The target is ribosome hibernation-promoting factor, an HPF/YfiA family protein from Gammaproteobacteria; the sequence here may be just one domain of it. The binding site spans a helix, an exposed strand and nearby loops, mixing hydrophobic and charged side chains.

Target sequence: MDVTDALRDYVGEKLSRLERHFDKITNVQVIMEVEKLKQKIEATLRIAGGEIVANAEHEDMYAAIDLLIDKLDRQ

The binder is a 123-residue nanobody, which starts as: QVQLVESGGGLVQAGGSLRLSCAASESLFSFYYNGWFRQAPGPEREFVATIGKKLNAEYYRNSVKGRFTISRDNAKNTVYLQMNNMKPEDTAVYYCAAEGPRERGSGPSPRYWGQGTQVTVSS

This is the structural model for those sequences.
Amino acid sequence: MDVTDALRDYVGEKLSRLERHFDKITNVQVIMEVEKLKQKIEATLRIAGGEIVANAEHEDMYAAIDLLIDKLDRQ
Amino acid sequence: QVQLVESGGGLVQAGGSLRLSCAASESLFSFYYNGWFRQAPGPEREFVATIGKKLNAEYYRNSVKGRFTISRDNAKNTVYLQMNNMKPEDTAVYYCAAEGPRERGSGPSPRYWGQGTQVTVSS
């Protein structure tokens, strides 16, 4: 399965909520890998003073996204 | 007039580079996502890269990670795809797209396509 607009919308909505936790996110890069047994997502957030990177994987891509957001939120 | 016009396709040797450009009408450039899809011989167009207005977010399929870079020039309403270290499997017709994701949960996003530009990577 390729990346869908629904998945990109889900990621975008979750990431926009993170703007309240980080100072001046200037860019976000998202890499998505969809495989039968494992869904992977990686995000790199460009912020004032650096970059924050997190990744996650799960059998379900929406769950992988939720895990990713949790990791970013804890940083 | 509603238009997406691709340019920059062609023949390139494996390991080479091309840069695709997509000139968009102002209304389509204002869509939530602008980007690139491709269609090789086979059943479906495949997502390559998109760039969104929110957070200036760039989305890539894994197979082009580190090789392709999407960017945009807001002054020219133009989206670029820089393709480096190209491989024969990148051979496809590349389509510029504008996507409106405001219909999440209620139906497919509106999507507009350019005419396509052929990219061929020879070994």

All structures and binding effects here are computed, not measured. Each mutant carries swaps in the binder and is compared with the best design so far, from which it is made.

## Mutant 1: positions 55 and 59

Here is the call for L to V at position 55 with Y to I at position 59: predicted binding is down. Both CDR2 side chains shrink, with position 55 losing target L15 and position 59 trading target V11 for M32. Poorer packing against the helix may be responsible, though the two effects cannot be separated. The starting design stays.

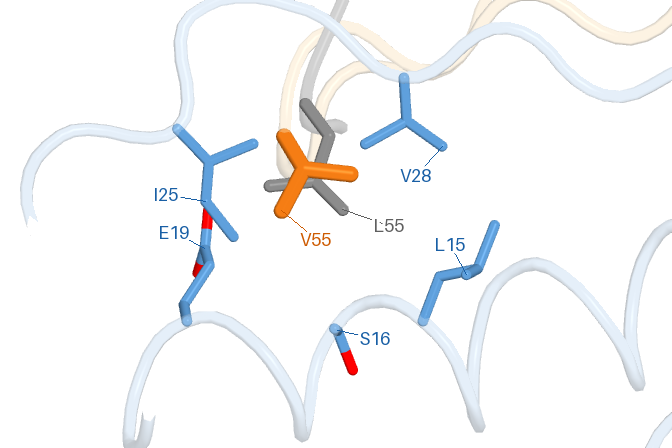
L to V at position 55 near target L15, E19 and V28, with the old side chain gray, the new one orange and target residues blue. In every panel, a dashed line is a polar contact in that particular model; a bond that most other predictions lack is treated as absent in the text.

## Mutant 2: position 57

After A to T at position 57, the binder is predicted to bind tighter. This CDR2 alanine only grazes target V28, whereas threonine rests against it. Threonine's branched side chain suits a strand and probably fills spare room. This swap is carried forward.

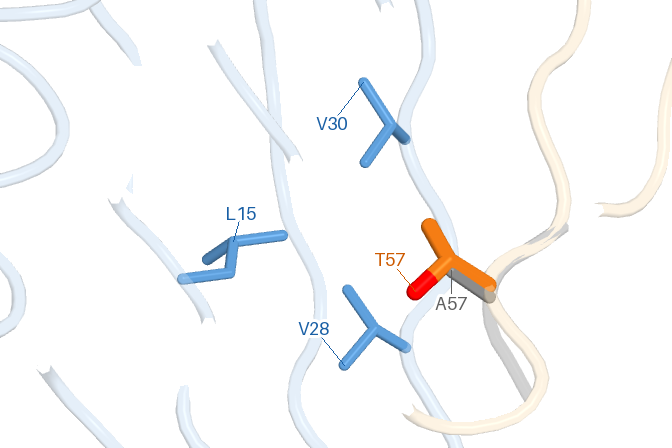
A to T at position 57, near target L15, V28 and V30.

## Mutant 3: positions 56 and 58

Status of N to D at position 56 with E to G at position 58: predicted affinity is sharply diminished. Beforehand, both CDR2 residues hydrogen-bond to target N27, and the backbone of binder E58 pairs with target V28 and V30. The mutant cannot be placed reliably on the target. Flexible glycine may loosen the strand pairing, but the aspartate could also contribute.

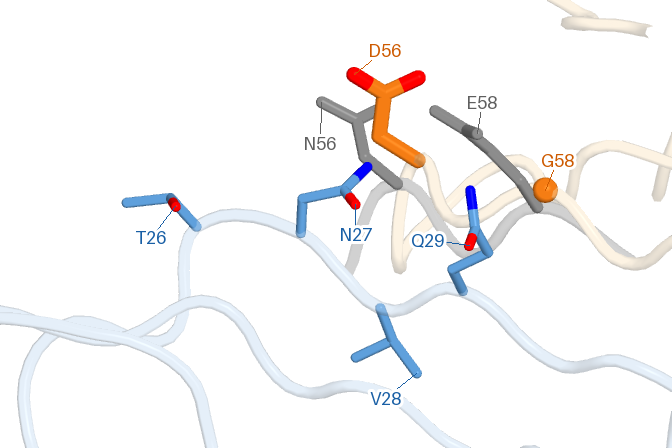
E to G at position 58 and N to D at position 56, overlaid on the earlier pose beside target T26 through Q29.

## Mutant 4: position 59

With Y to T at position 59, predicted recognition of the target is far poorer. The tyrosine lies against target R8, V11 and V30 and hydrogen-bonds to the R8 backbone. Threonine yields no dependable bound model, perhaps because it is too short to span helix and strand.

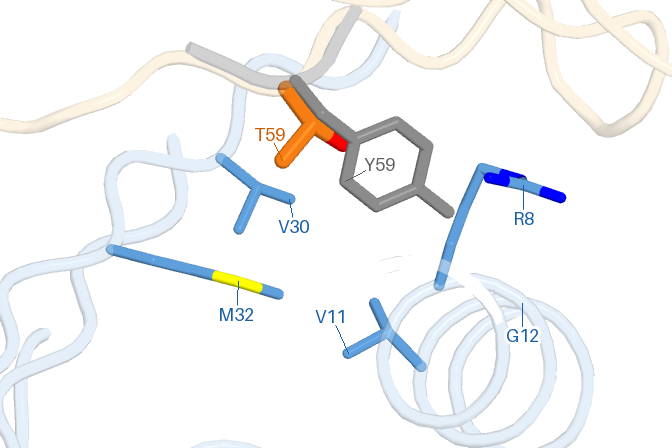
Y to T at position 59, near target R8, V11 and V30.

## Mutant 5: position 55

So here's the deal with L to T at position 55: it is predicted to bind much worse. Leucine nestles among target L15, E19 and V28, while the mutant's placement is uncertain. A smaller, more polar side chain probably covers this largely hydrophobic patch poorly.

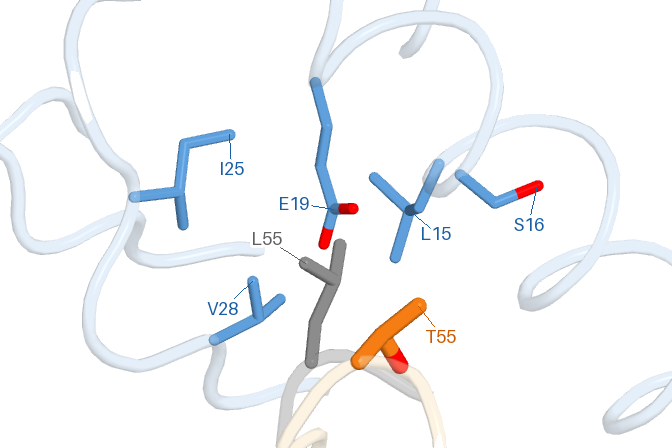
L to T at position 55, near target L15, E19 and V28.

## Mutant 6: position 59

The call for Y to R at position 59 is that computed binding is far down. No trustworthy bound arrangement emerges. Arginine has length, but it gives up the aromatic ring and would bring positive charge near target R8, either of which could hurt.

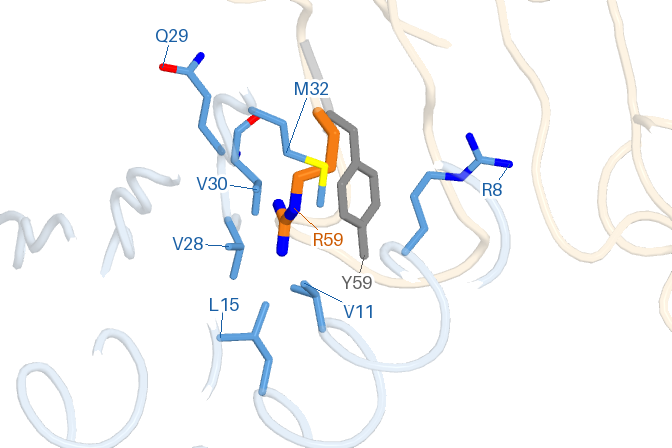
Y to R at position 59, overlaid on the earlier pose near target R8, V11 and V30.

## Mutant 7: positions 56 and 111

After N to I at position 56 and R to H at position 111, the binder is expected to bind far more loosely. In the best design so far, N56 makes a backbone hydrogen bond with target N27, and R111 in CDR3 forms salt bridges with target D2 and D5. Mostly neutral histidine would struggle to replace those bridges, but with two swaps and no reliable complex, the cause stays open.

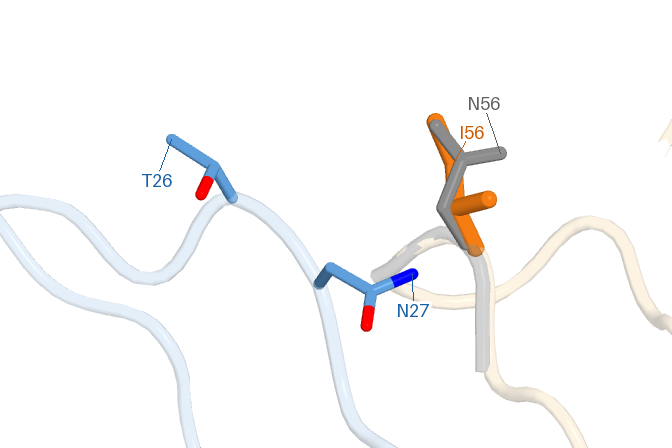
N to I at position 56, near target T26 and N27.

## Mutant 8: positions 59 and 111

Status of Y to E at position 59 with R to K at position 111: modelled affinity is greatly diminished. Glutamate gains a salt bridge with target R8 but loses the V11 contact and the bond to the R8 backbone. Lysine keeps the bridge to target D5 but not D2. The new charge pair apparently cannot offset the combined losses.

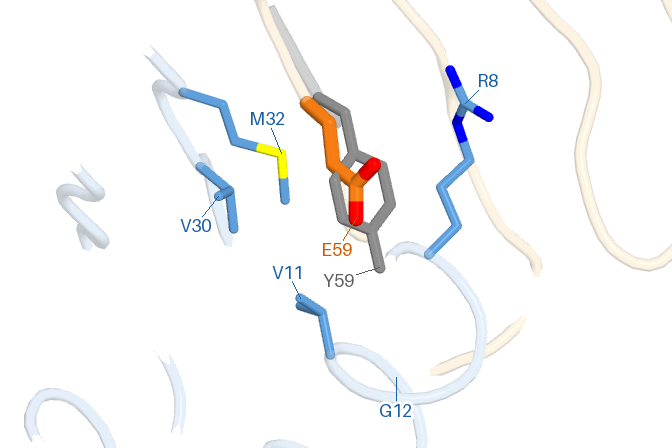
Y to E at position 59, near target R8, V11 and V30.

## Mutant 9: position 59

With Y to A at position 59, expected recognition is much poorer. Alanine loses target R8 and V11 and scarcely reaches V30, while binder Y33 loses its hydrogen bonds to the helix. Together with the other swaps here, this suggests that tyrosine's ring and hydroxyl are hard to replace.

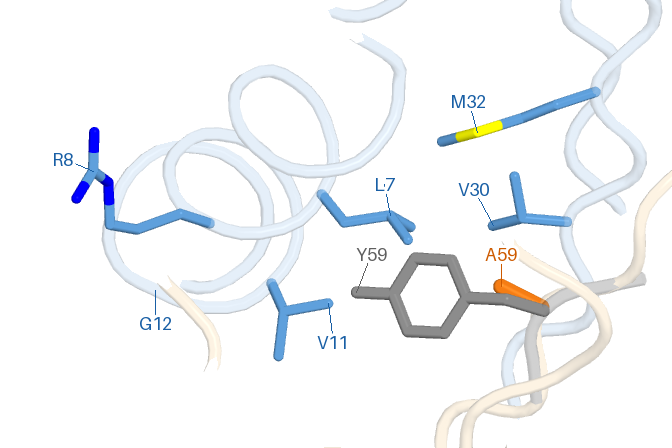
Y to A at position 59, near target R8, V11 and V30.

## Mutant 10: position 55

Here's the deal with L to W at position 55: it is predicted to bind about the same. Tryptophan keeps leucine's partners and adds target I25 and N27. Binder K54 gains bonds to target S16 and E19, but binder Y33 loses its bonds to the helix backbone. Extra bulk seems tolerated without net benefit, so leucine stays.

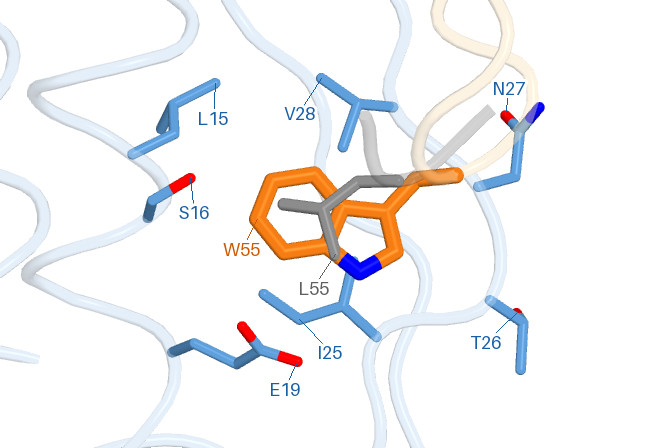
L to W at position 55, near target L15, E19, I25, N27 and V28.

## Mutant 11: position 58

Here is the call for E to L at position 58: predicted binding is down. Backbone pairing with target V28 and V30 survives, but binder positions 58 and 56 both lose their hydrogen bonds to target N27. A polar side chain appears to suit this face of the strand.

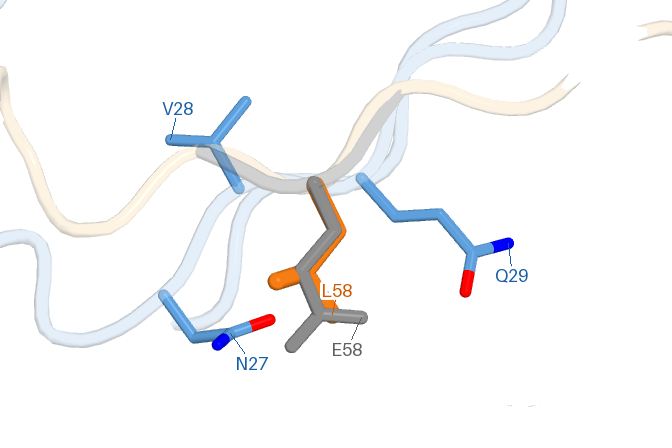
E to L at position 58, near target N27, V28 and Q29.

## Mutant 12: position 50

After T to Y at position 50, the binder is predicted to bind more loosely. This CDR2 threonine only brushes target R8. Tyrosine presses against it, but binder Y33 loses its hydrogen bonds to the backbone of target R8 and D9. The ring may disturb its neighbors more than it helps.

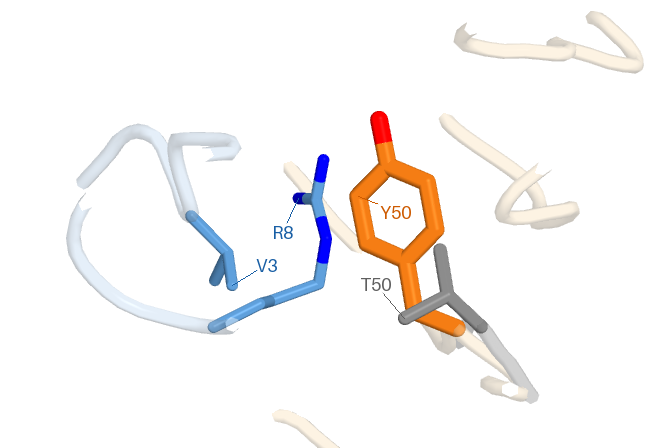
T to Y at position 50, near target V3 and R8.

## Mutant 13: positions 101 and 109

Status of P to R at position 101 with S to G at position 109: predicted affinity is improved. Neither CDR3 position holds the target steadily beforehand, and afterward G109 merely skims target D5. Binder Y33 shifts from target R8 and D9 to D5. The loop may settle differently, but neither swap can be credited alone. Both are carried forward.

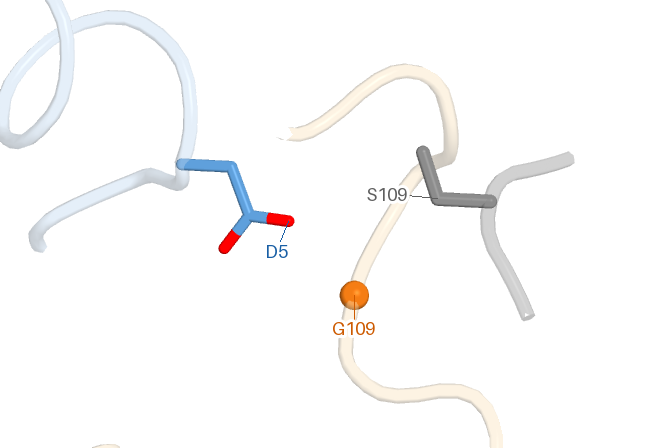
S to G at position 109 near target D5, with the old binder overlaid on the new pose.

## Mutant 14: position 111

With R to A at position 111, computed recognition is poorer. In the best design so far, R111 no longer has a lasting target contact, and alanine has none either. The contacts do not explain this loss.

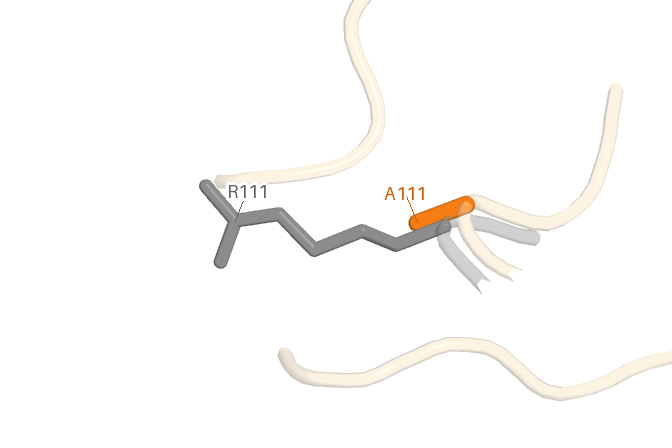
R to A at position 111, with no target residue close enough to draw.

## Mutant 15: position 99

So here's the deal with E to K at position 99: it is expected to bind better. This CDR3 glutamate sits near target D5, another negative charge, whereas lysine forms a salt bridge with it. Turning repulsion into attraction plausibly explains the gain, and the swap is kept.

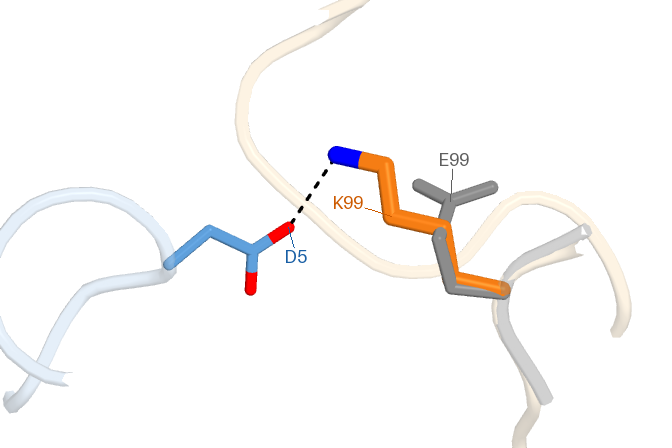
E to K at position 99, near target D5.

## Mutant 16: position 110

The call for P to V at position 110 is that predicted binding is down. Neither residue engages the target steadily from this CDR3 position. Binder T50 gains a hydrogen bond to target R8, and binder R111 bridges to target D5 while nearing the like-charged R8. These mixed changes give no clear explanation, though proline may help shape the loop.

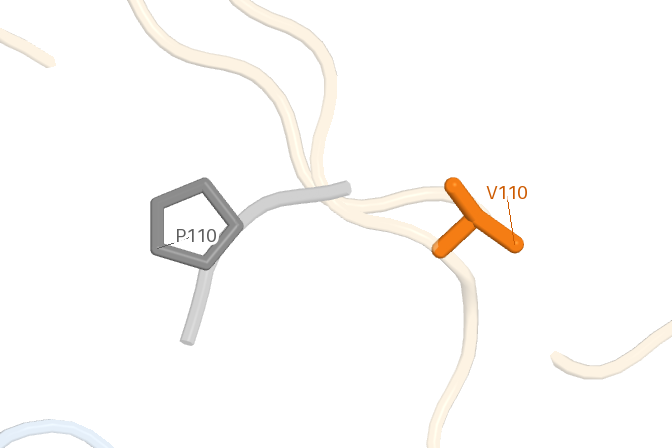
P to V at position 110, with the old binder overlaid on the new pose and no target residue close enough to draw.

## What this target wants

The best design overall is mutant 15, which combines A to T at position 57, E to K at position 99, P to R at position 101 and S to G at position 109. It is predicted to bind far better than the start, with a confidently modelled interface.

Final sequence: QVQLVESGGGLVQAGGSLRLSCAASESLFSFYYNGWFRQAPGPEREFVATIGKKLNTEYYRNSVKGRFTISRDNAKNTVYLQMNNMKPEDTAVYYCAAKGRRERGSGPGPRYWGQGTQVTVSS

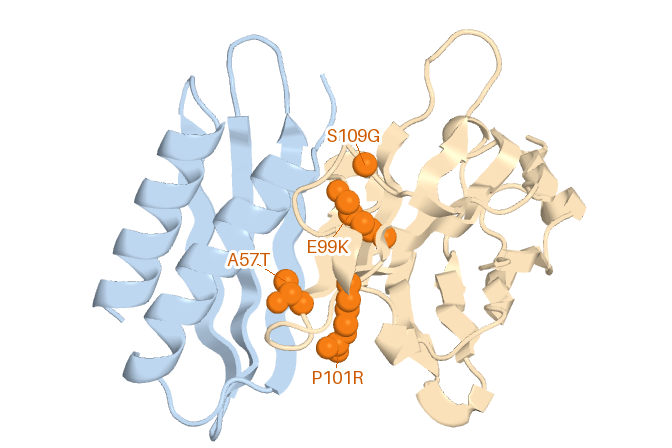
The final complex, with the target pale blue, the binder pale orange and side chains that differ from the start as orange spheres.

The predictions favor a binder that pairs backbones with the target's strand, using E58, Y60 and N62 against target V28, V30 and M32. Around that pairing, they favor tyrosine at binder position 59, a hydrophobic side chain at least leucine's size at 55, threonine at 57 and a hydrogen-bonding side chain at 58.

They also favor positive charges facing the target's acids: binder K99 meets target D5, while binder R61 and K65, never varied, meet target D2 and E42. In CDR3, they prefer R101 and G109 together, with P110 and R111 retained, for reasons the contacts leave unclear.

The models argue against replacing binder Y59, shrinking position 55, putting a bulky ring at 50 or leaving a negative charge at 99. Added contacts alone do not guarantee better predicted binding.